Q: How can a small protein grip a site where exposed hydrophobic side chains and bare backbone lie among arginines? That is the problem posed by the gp53-like C-terminal domain-containing putative tail fiber protein from Acetobacteraceae.

The target is: MQRIQDPTAVSTIPPVPTLTGPVGYFTGGNPSGGIPATRVRAWWLNMLMQELVGIVEAAGITPSAAGDQVLTACRAMFGGTGRLDGNGYMRLPGGVILQWGLAVSTGANTGVVFPTGFPTRSTSIVITEQNAVGWETTPKPTIYGASSQDRFGFQCRSVRISASGIPSYESGLGFNWMAIGY

The starting 94-residue minibinder is: GLKEKAKKLVDDAIEFLYNYFKSKDNESNKNTFVSSMSDEEALKYAANNIKEGLEEFGVSKKLAKETAKAGLELAAKEFGKITKELIEKVIKEL

This is the structural model for those sequences.
Amino acid sequence: MQRIQDPTAVSTIPPVPTLTGPVGYFTGGNPSGGIPATRVRAWWLNMLMQELVGIVEAAGITPSAAGDQVLTACRAMFGGTGRLDGNGYMRLPGGVILQWGLAVSTGANTGVVFPTGFPTRSTSIVITEQNAVGWETTPKPTIYGASSQDRFGFQCRSVRISASGIPSYESGLGFNWMAIGY
Amino acid sequence: GLKEKAKKLVDDAIEFLYNYFKSKDNESNKNTFVSSMSDEEALKYAANNIKEGLEEFGVSKKLAKETAKAGLELAAKEFGKITKELIEKVIKEL
Repeated sequence: MQRIQDPTAVSTIPPVPTLTGPVGYFTGGNPSGGIPATRVRAWWLNMLMQELVGIVEAAGITPSAAGDQVLTACRAMFGGTGRLDGNGYMRLPGGVILQWGLAVSTGANTGVVFPTGFPTRSTSIVITEQNAVGWETTPKPTIYGASSQDRFGFQCRSVRISASGIPSYESGLGFNWMAIGY
Repeated sequence: GLKEKAKKLVDDAIEFLYNYFKSKDNESNKNTFVSSMSDEEALKYAANNIKEGLEEFGVSKKLAKETAKAGLELAAKEFGKITKELIEKVIKEL
């Protein structure tokens, strides 16, 4: 969606004239009954054009004659973009990104790379056990912590506690993670 | 606008690759999460960040892929370990 391009177009938006008559809807009128059709006014078309071009510009898109720029702007600003996968992300309004994944421990420390880089920083990371099987009968909980995080990833610390209370650093422990940032 | 968005995405990809190569050159810095990646994986990650960031901004898949290639070529000037052959392989699989 771009502004009108024509040899008759002006470079500065004309002022809105004194408005008269009721606020309502367009009609085709009734010429035989002396009722004219509603006139399409330049100020009204400029208002409509500015509302739509304003959306395109607010998304940082250069207006053009392309028929999809308003839709693209809405998707970029209001979400619906990302990677919907087991390790994926979603862009939220305001430049916030929500990311998620599944990983497997390689010992006490496991590096996790975010599906996409945060433009500025990661903030909060939540980690849970994927496979808490048998904890109700033979408790072997895993404690998880995030460390050394930046805009590209974090280190997952993991410690399994045996039924006897002995800590161990095991590989092969499945964990789910979520991260939020900007 | 678009030029500034593309520049930021490329600069961010170069920052990632800097951290990647730094982590491989210094054993004491192996605490970074990127040290276990292969060169191909790191380049693919960097290229995907450029491509997906531009597509989310409304750039065509073709132009986003070309910009990602140009970004890796720029990184090759910064980091002599990146070859044209590796860039072409990564971009082909992108």

A: It has to cover nonpolar surface while offering partners to the polar groups it buries. The structures and effects on binding discussed here are computed, so they are plausible estimates rather than measurements.

Q: The first step mutates the binder with E56S. What happens?

A: Glu56, in helix 2, touches target Thr81, hydrogen-bonds to Tyr89 and forms a salt bridge with Arg91. The mutation is predicted to improve binding and becomes the current lead. Ser56 gives up both polar bonds and rests against Thr81 and Arg91, while binder Lys5 no longer sits near Arg91. A smaller side chain and less repulsion may both help.

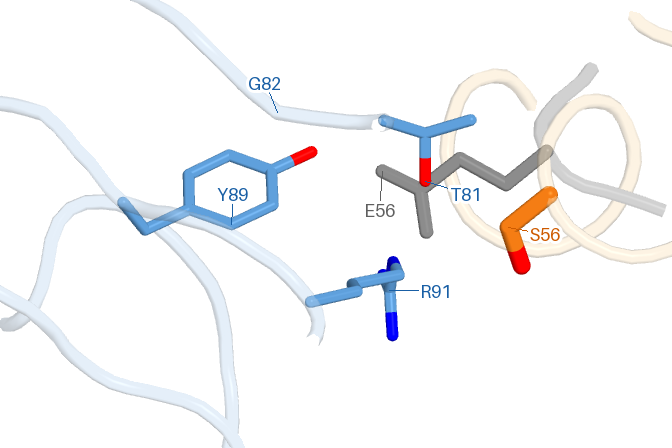
E56S beside target Thr81, Tyr89 and Arg91, with the old side chain gray, the new one orange and target residues blue. Throughout, dashed lines are the polar contacts of just the one model drawn; the text counts only contacts that most of the models share.

Q: What about F33Y/E52K?

A: Loop residue Phe33 lies against target Gly111, Asp150 and Phe152 through Phe154. Glu52, in helix 2, pairs with target Arg83 and hydrogen-bonds to Tyr89. The variant ranks far worse and cannot be placed reliably. Lysine facing arginine is a plausible cause, though the mutations are not separated.

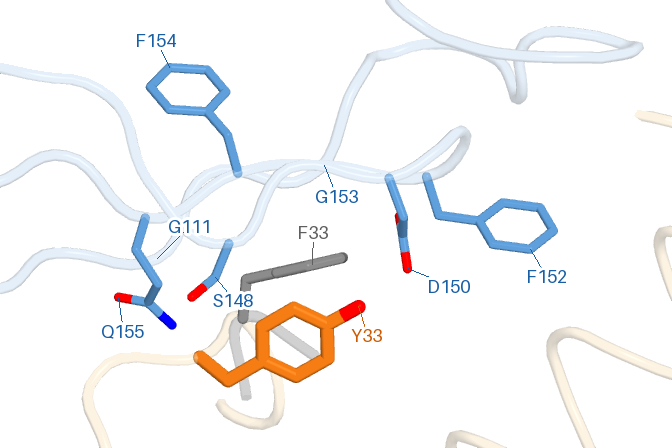
F33Y laid onto the earlier pose, near target Gly111, Asp150 and Phe152.

Q: And N49I/V59I?

A: Asn49, in helix 2, hydrogen-bonds to target Thr116 and the Gly117 backbone, while loop residue Val59 has no lasting contact. This pair is predicted to strengthen binding greatly and is carried forward. Ile49 only grazes the target and Ile59 stays clear, but binder Tyr45 gains a hydrogen bond to the Thr116 backbone, so the benefit may be indirect.

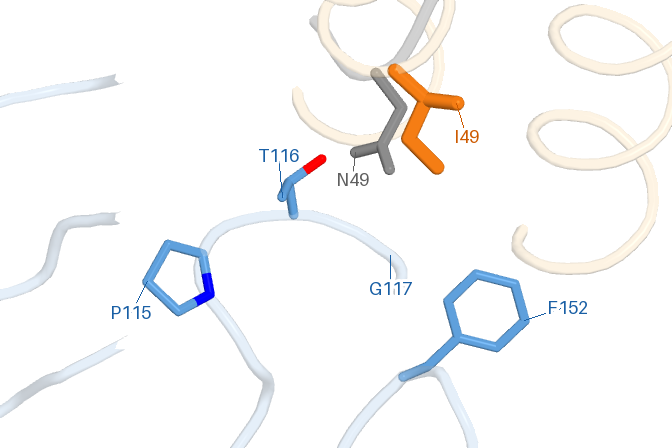
N49I beside target Thr116, Gly117 and Phe152.

Q: How does V34L/S56I fare?

A: Loop residue Val34 brushes target Val113, and Ser56 rests on target Thr81. The result ranks worse than the current lead. Leu34 sits against Val113, and Ile56 against target Ala76 and Arg91. Position 56 may prefer something small, but either mutation could be responsible.

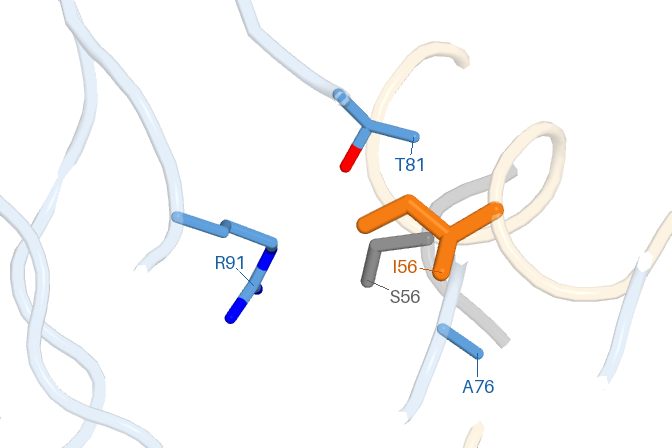
S56I near target Ala76, Thr81 and Arg91.

Q: What does F33V/E52Q do?

A: Phe33 covers the patch around target Gly111 and Phe152, and Glu52 holds target Arg83 and Tyr89. Changing both is predicted to destabilize the complex severely, leaving no trustworthy arrangement. Reduced coverage, the missing negative charge or both could explain it.

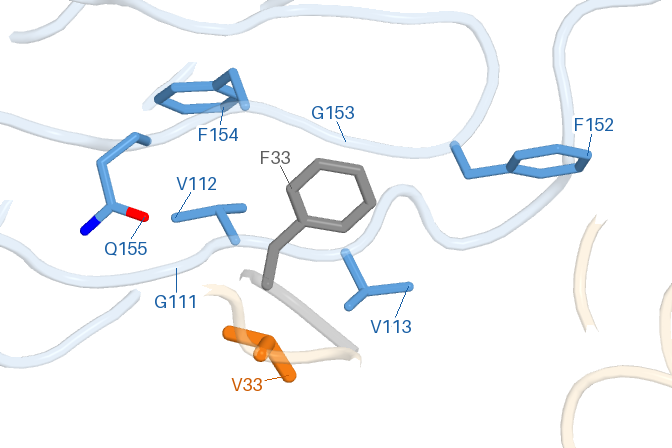
F33V near target Gly111, Val113 and Phe152.

Q: And F33K/V34Y?

A: Phe33 occupies that same patch, with Val34 just reaching target Val113. This step ranks better and becomes the current lead. Lys33 lies along target Gly111 through Val113, Phe152 and Gly153 and forms a salt bridge with Asp150, while Tyr34 settles against Val113. Lysine's hydrocarbon stem may stand in for the ring as its tip adds a charge pair, though Tyr34 may share the credit.

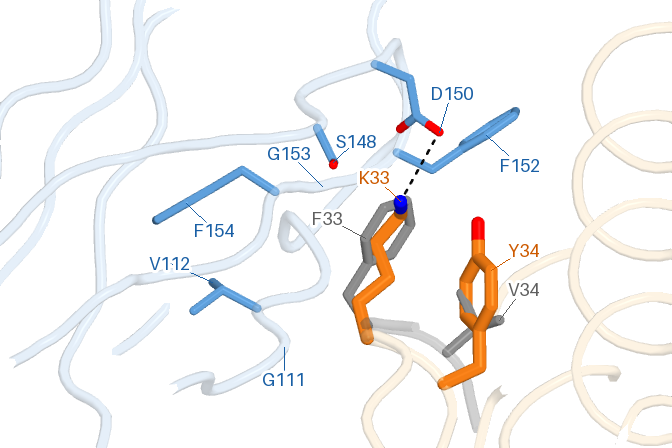
F33K/V34Y beside target Gly111, Asp150 and Phe152.

Q: What comes of F57L?

A: Phe57, in helix 2, skims target Thr72 and Ala76. Predicted binding is essentially unchanged, so the lead stays. Leu57 sits against Ala76, apparently too marginal a contact to matter.

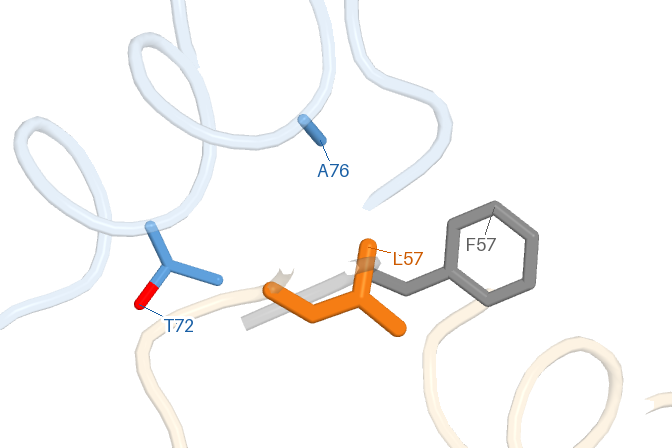
F57L near target Thr72 and Ala76.

Q: And G53Q/F57V?

A: Gly53, also in helix 2, lightly touches target Arg91, as Phe57 does Thr72 and Ala76. The pair is predicted to weaken binding. Gln53 hydrogen-bonds to Arg91, and Val57 grazes Thr72. The new bond may not repay the cost of accommodating a side chain there.

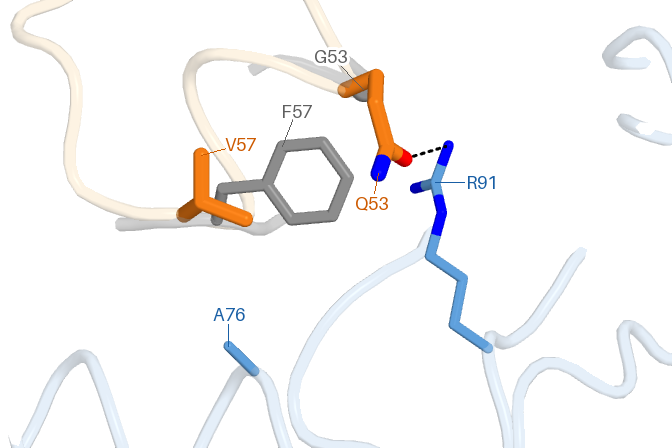
G53Q/F57V near target Ala76 and Arg91.

Q: What about F57M alone?

A: It replaces the same faint contacts with target Thr72 and Ala76. The design ranks about level and is not kept. Met57 just reaches Thr72, again suggesting a peripheral position.

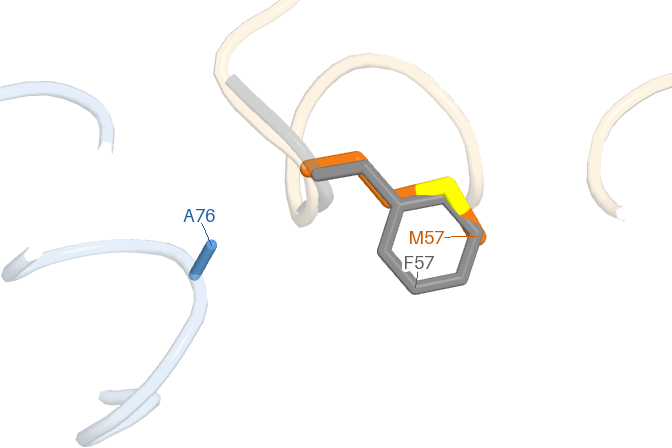
F57M near target Ala76.

Q: How does D12E/K33Y compare?

A: Asp12, in helix 1, pairs with target Arg151, and Lys33 with target Asp150. This combination is predicted to impair binding. Glu12 keeps its salt bridge, while Tyr33 covers the patch but offers Asp150 a hydrogen bond in place of a charge. That trade may be costly, as may the lost links from binder Lys8 to target Pro119 and binder Tyr34 to target Val113.

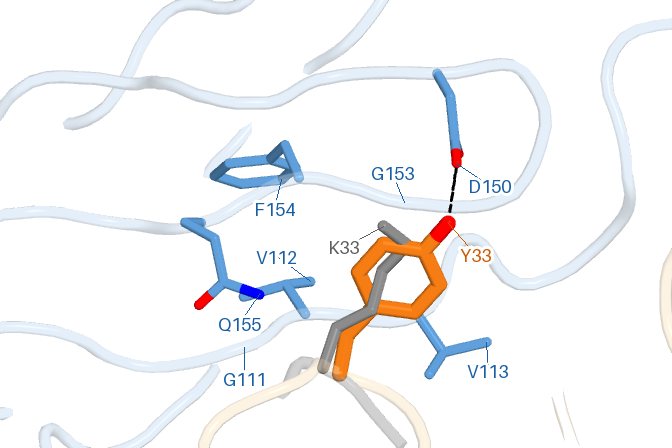
K33Y beside target Gly111, Val113 and Asp150.

Q: And N48Q/E52M?

A: Asn48, in helix 2, brushes target Arg83, the salt-bridge partner of Glu52. The variant ranks far worse, with no dependable placement on the target. Every replacement of Glu52 shares this outcome, which points to its carboxylate, although each comes with a second mutation.

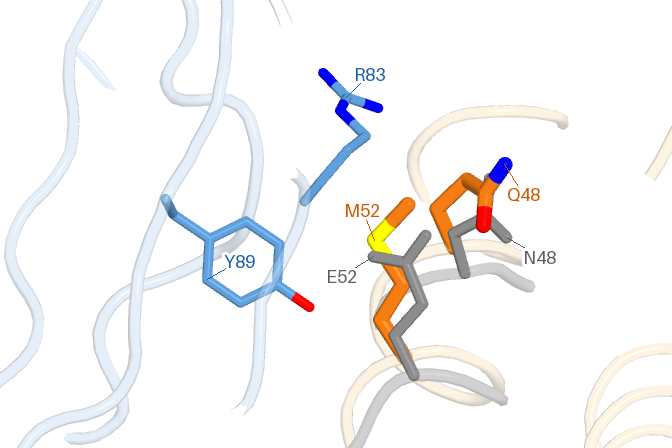
N48Q/E52M near target Arg83 and Tyr89.

Q: What happens with E15I/T32Q?

A: Glu15, in helix 1, pairs with target Arg151 and touches Phe152, while loop residue Thr32 skims target Gly111 and Gln155. The ranking hardly moves, and the lead stands. Ile15 retains the Phe152 contact and Gln32 grazes Gln155. The salt bridge seems dispensable, perhaps because binder Asp12 also engages Arg151.

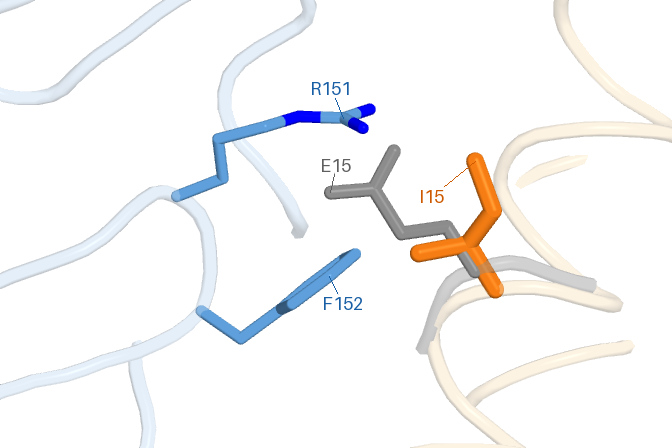
E15I beside target Arg151 and Phe152.

Q: And Y45R?

A: Tyr45, in helix 2, lies along target Val113 through Thr116 and hydrogen-bonds to the backbone of Phe114, Thr116 and Gly117. Arginine is predicted to destabilize the complex. It touches Val113 and bonds to the Val113 and Phe114 backbone, but loses the rest of the loop, which the ring probably fits better.

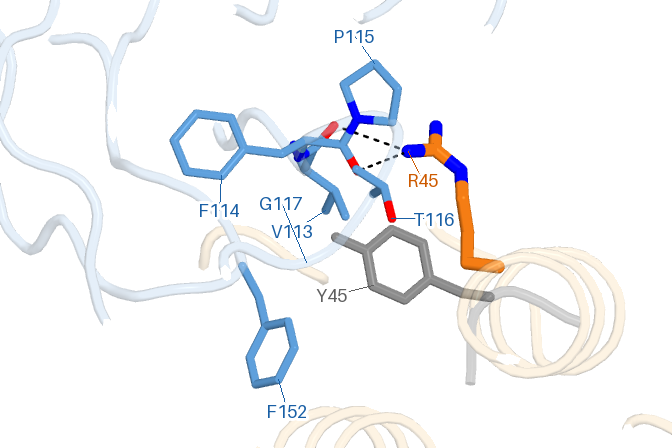
Y45R along target Val113 through Gly117.

Q: What if K33F/I49N restores two starting residues?

A: Lys33 pairs with target Asp150, and Ile49 lightly meets target Thr116, Gly117 and Phe152. The reversion ranks worse. Asn49 regains its hydrogen bonds, but Phe33 lacks the salt bridge and binder Tyr45 loses its bond to the Thr116 backbone. Asn49 may compete with Tyr45 for that loop, though its effect is not isolated.

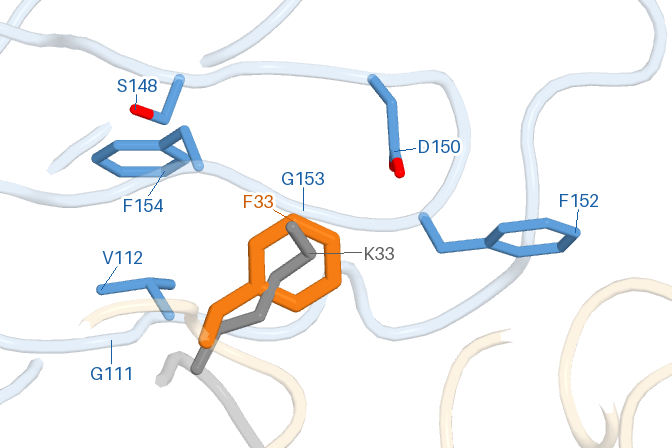
K33F beside target Gly111, Asp150 and Phe152.

Q: How about E15R/F57M?

A: Glu15 engages target Arg151 and Phe152, while Phe57 skims target Thr72 and Ala76. Binding is predicted to stay much the same, and neither mutation is kept. Arg15 still touches Phe152 despite the like charge of Arg151, and Met57 has no lasting contact. Charge at position 15 appears to matter little.

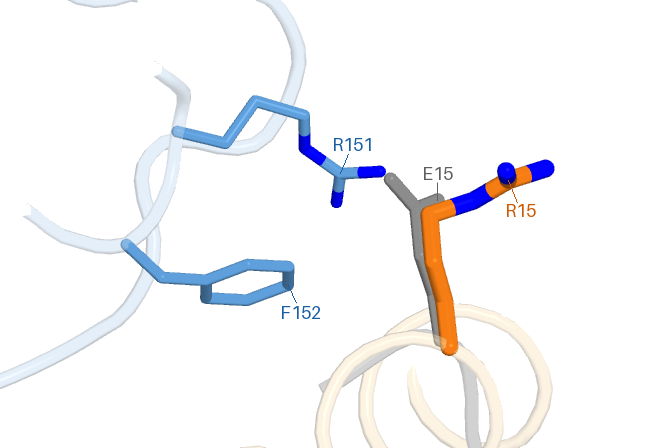
E15R beside target Arg151 and Phe152.

Q: And G53Y?

A: Gly53 only just meets target Arg91. Tyrosine here is predicted to weaken binding. It leans on Arg91, while binder Ser56 loses its contact with that residue. As with glutamine, added bulk may disturb the local fit.

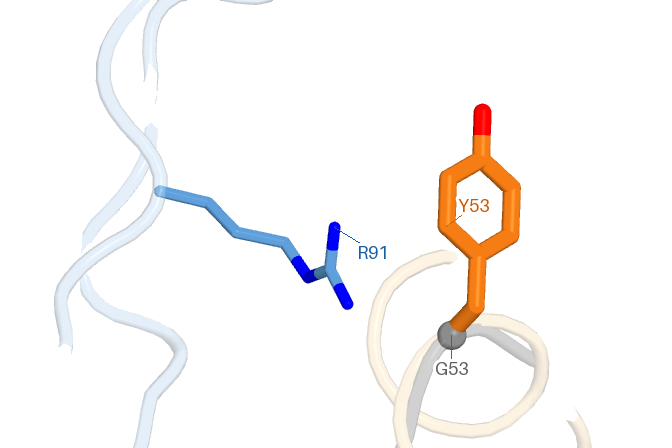
G53Y beside target Arg91.

Q: What does F16L/Y34F do?

A: Phe16, in helix 1, rests on target Phe152, and Tyr34 on target Val113. The pair is predicted to impair binding sharply. Leu16 and Phe34 keep those same partners, so the contacts do not explain the drop.

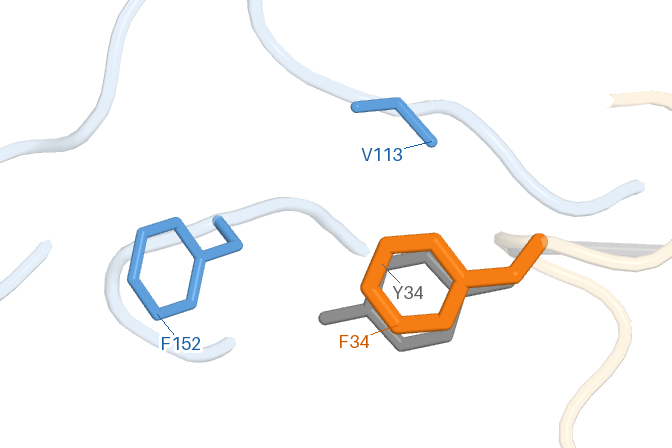
Y34F near target Val113 and Phe152.

Q: Which design ranks best overall?

A: The one carrying F33K/V34Y/N49I/E56S/V59I, which ranks far better than the start and has a confidently predicted interface.

Its sequence is: GLKEKAKKLVDDAIEFLYNYFKSKDNESNKNTKYSSMSDEEALKYAANIIKEGLESFGISKKLAKETAKAGLELAAKEFGKITKELIEKVIKEL

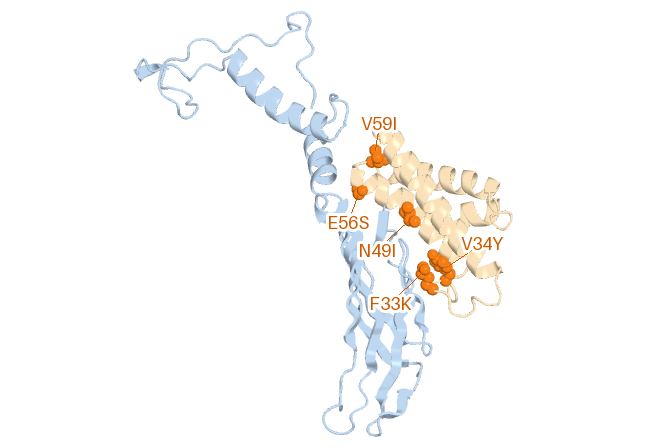
The final complex, with the target pale blue, the binder pale orange and side chains that differ from the start as orange spheres.

Q: So what does this target want from a binder?

A: The predictions favor Tyr45 along the target backbone from Phe114 to Gly117, and an acidic Glu52 facing target Arg83 and Tyr89. In the binder's loop they favor Lys33, reaching across the nonpolar patch to target Asp150, together with Tyr34 on target Val113. Isoleucines at 49 and 59 are favored as a pair, as are the small Gly53 and Ser56 near target Arg91.

In helix 1, binder Asp12 and Phe16 meet target Arg151 and Phe152 and seem worth keeping, though the evidence comes from paired mutations. Positions 15 and 57 tolerate variety. The predictions argue against removing the charge at 52, putting arginine at 45, adding bulk at 53 or 56, or combining Leu16 with Phe34.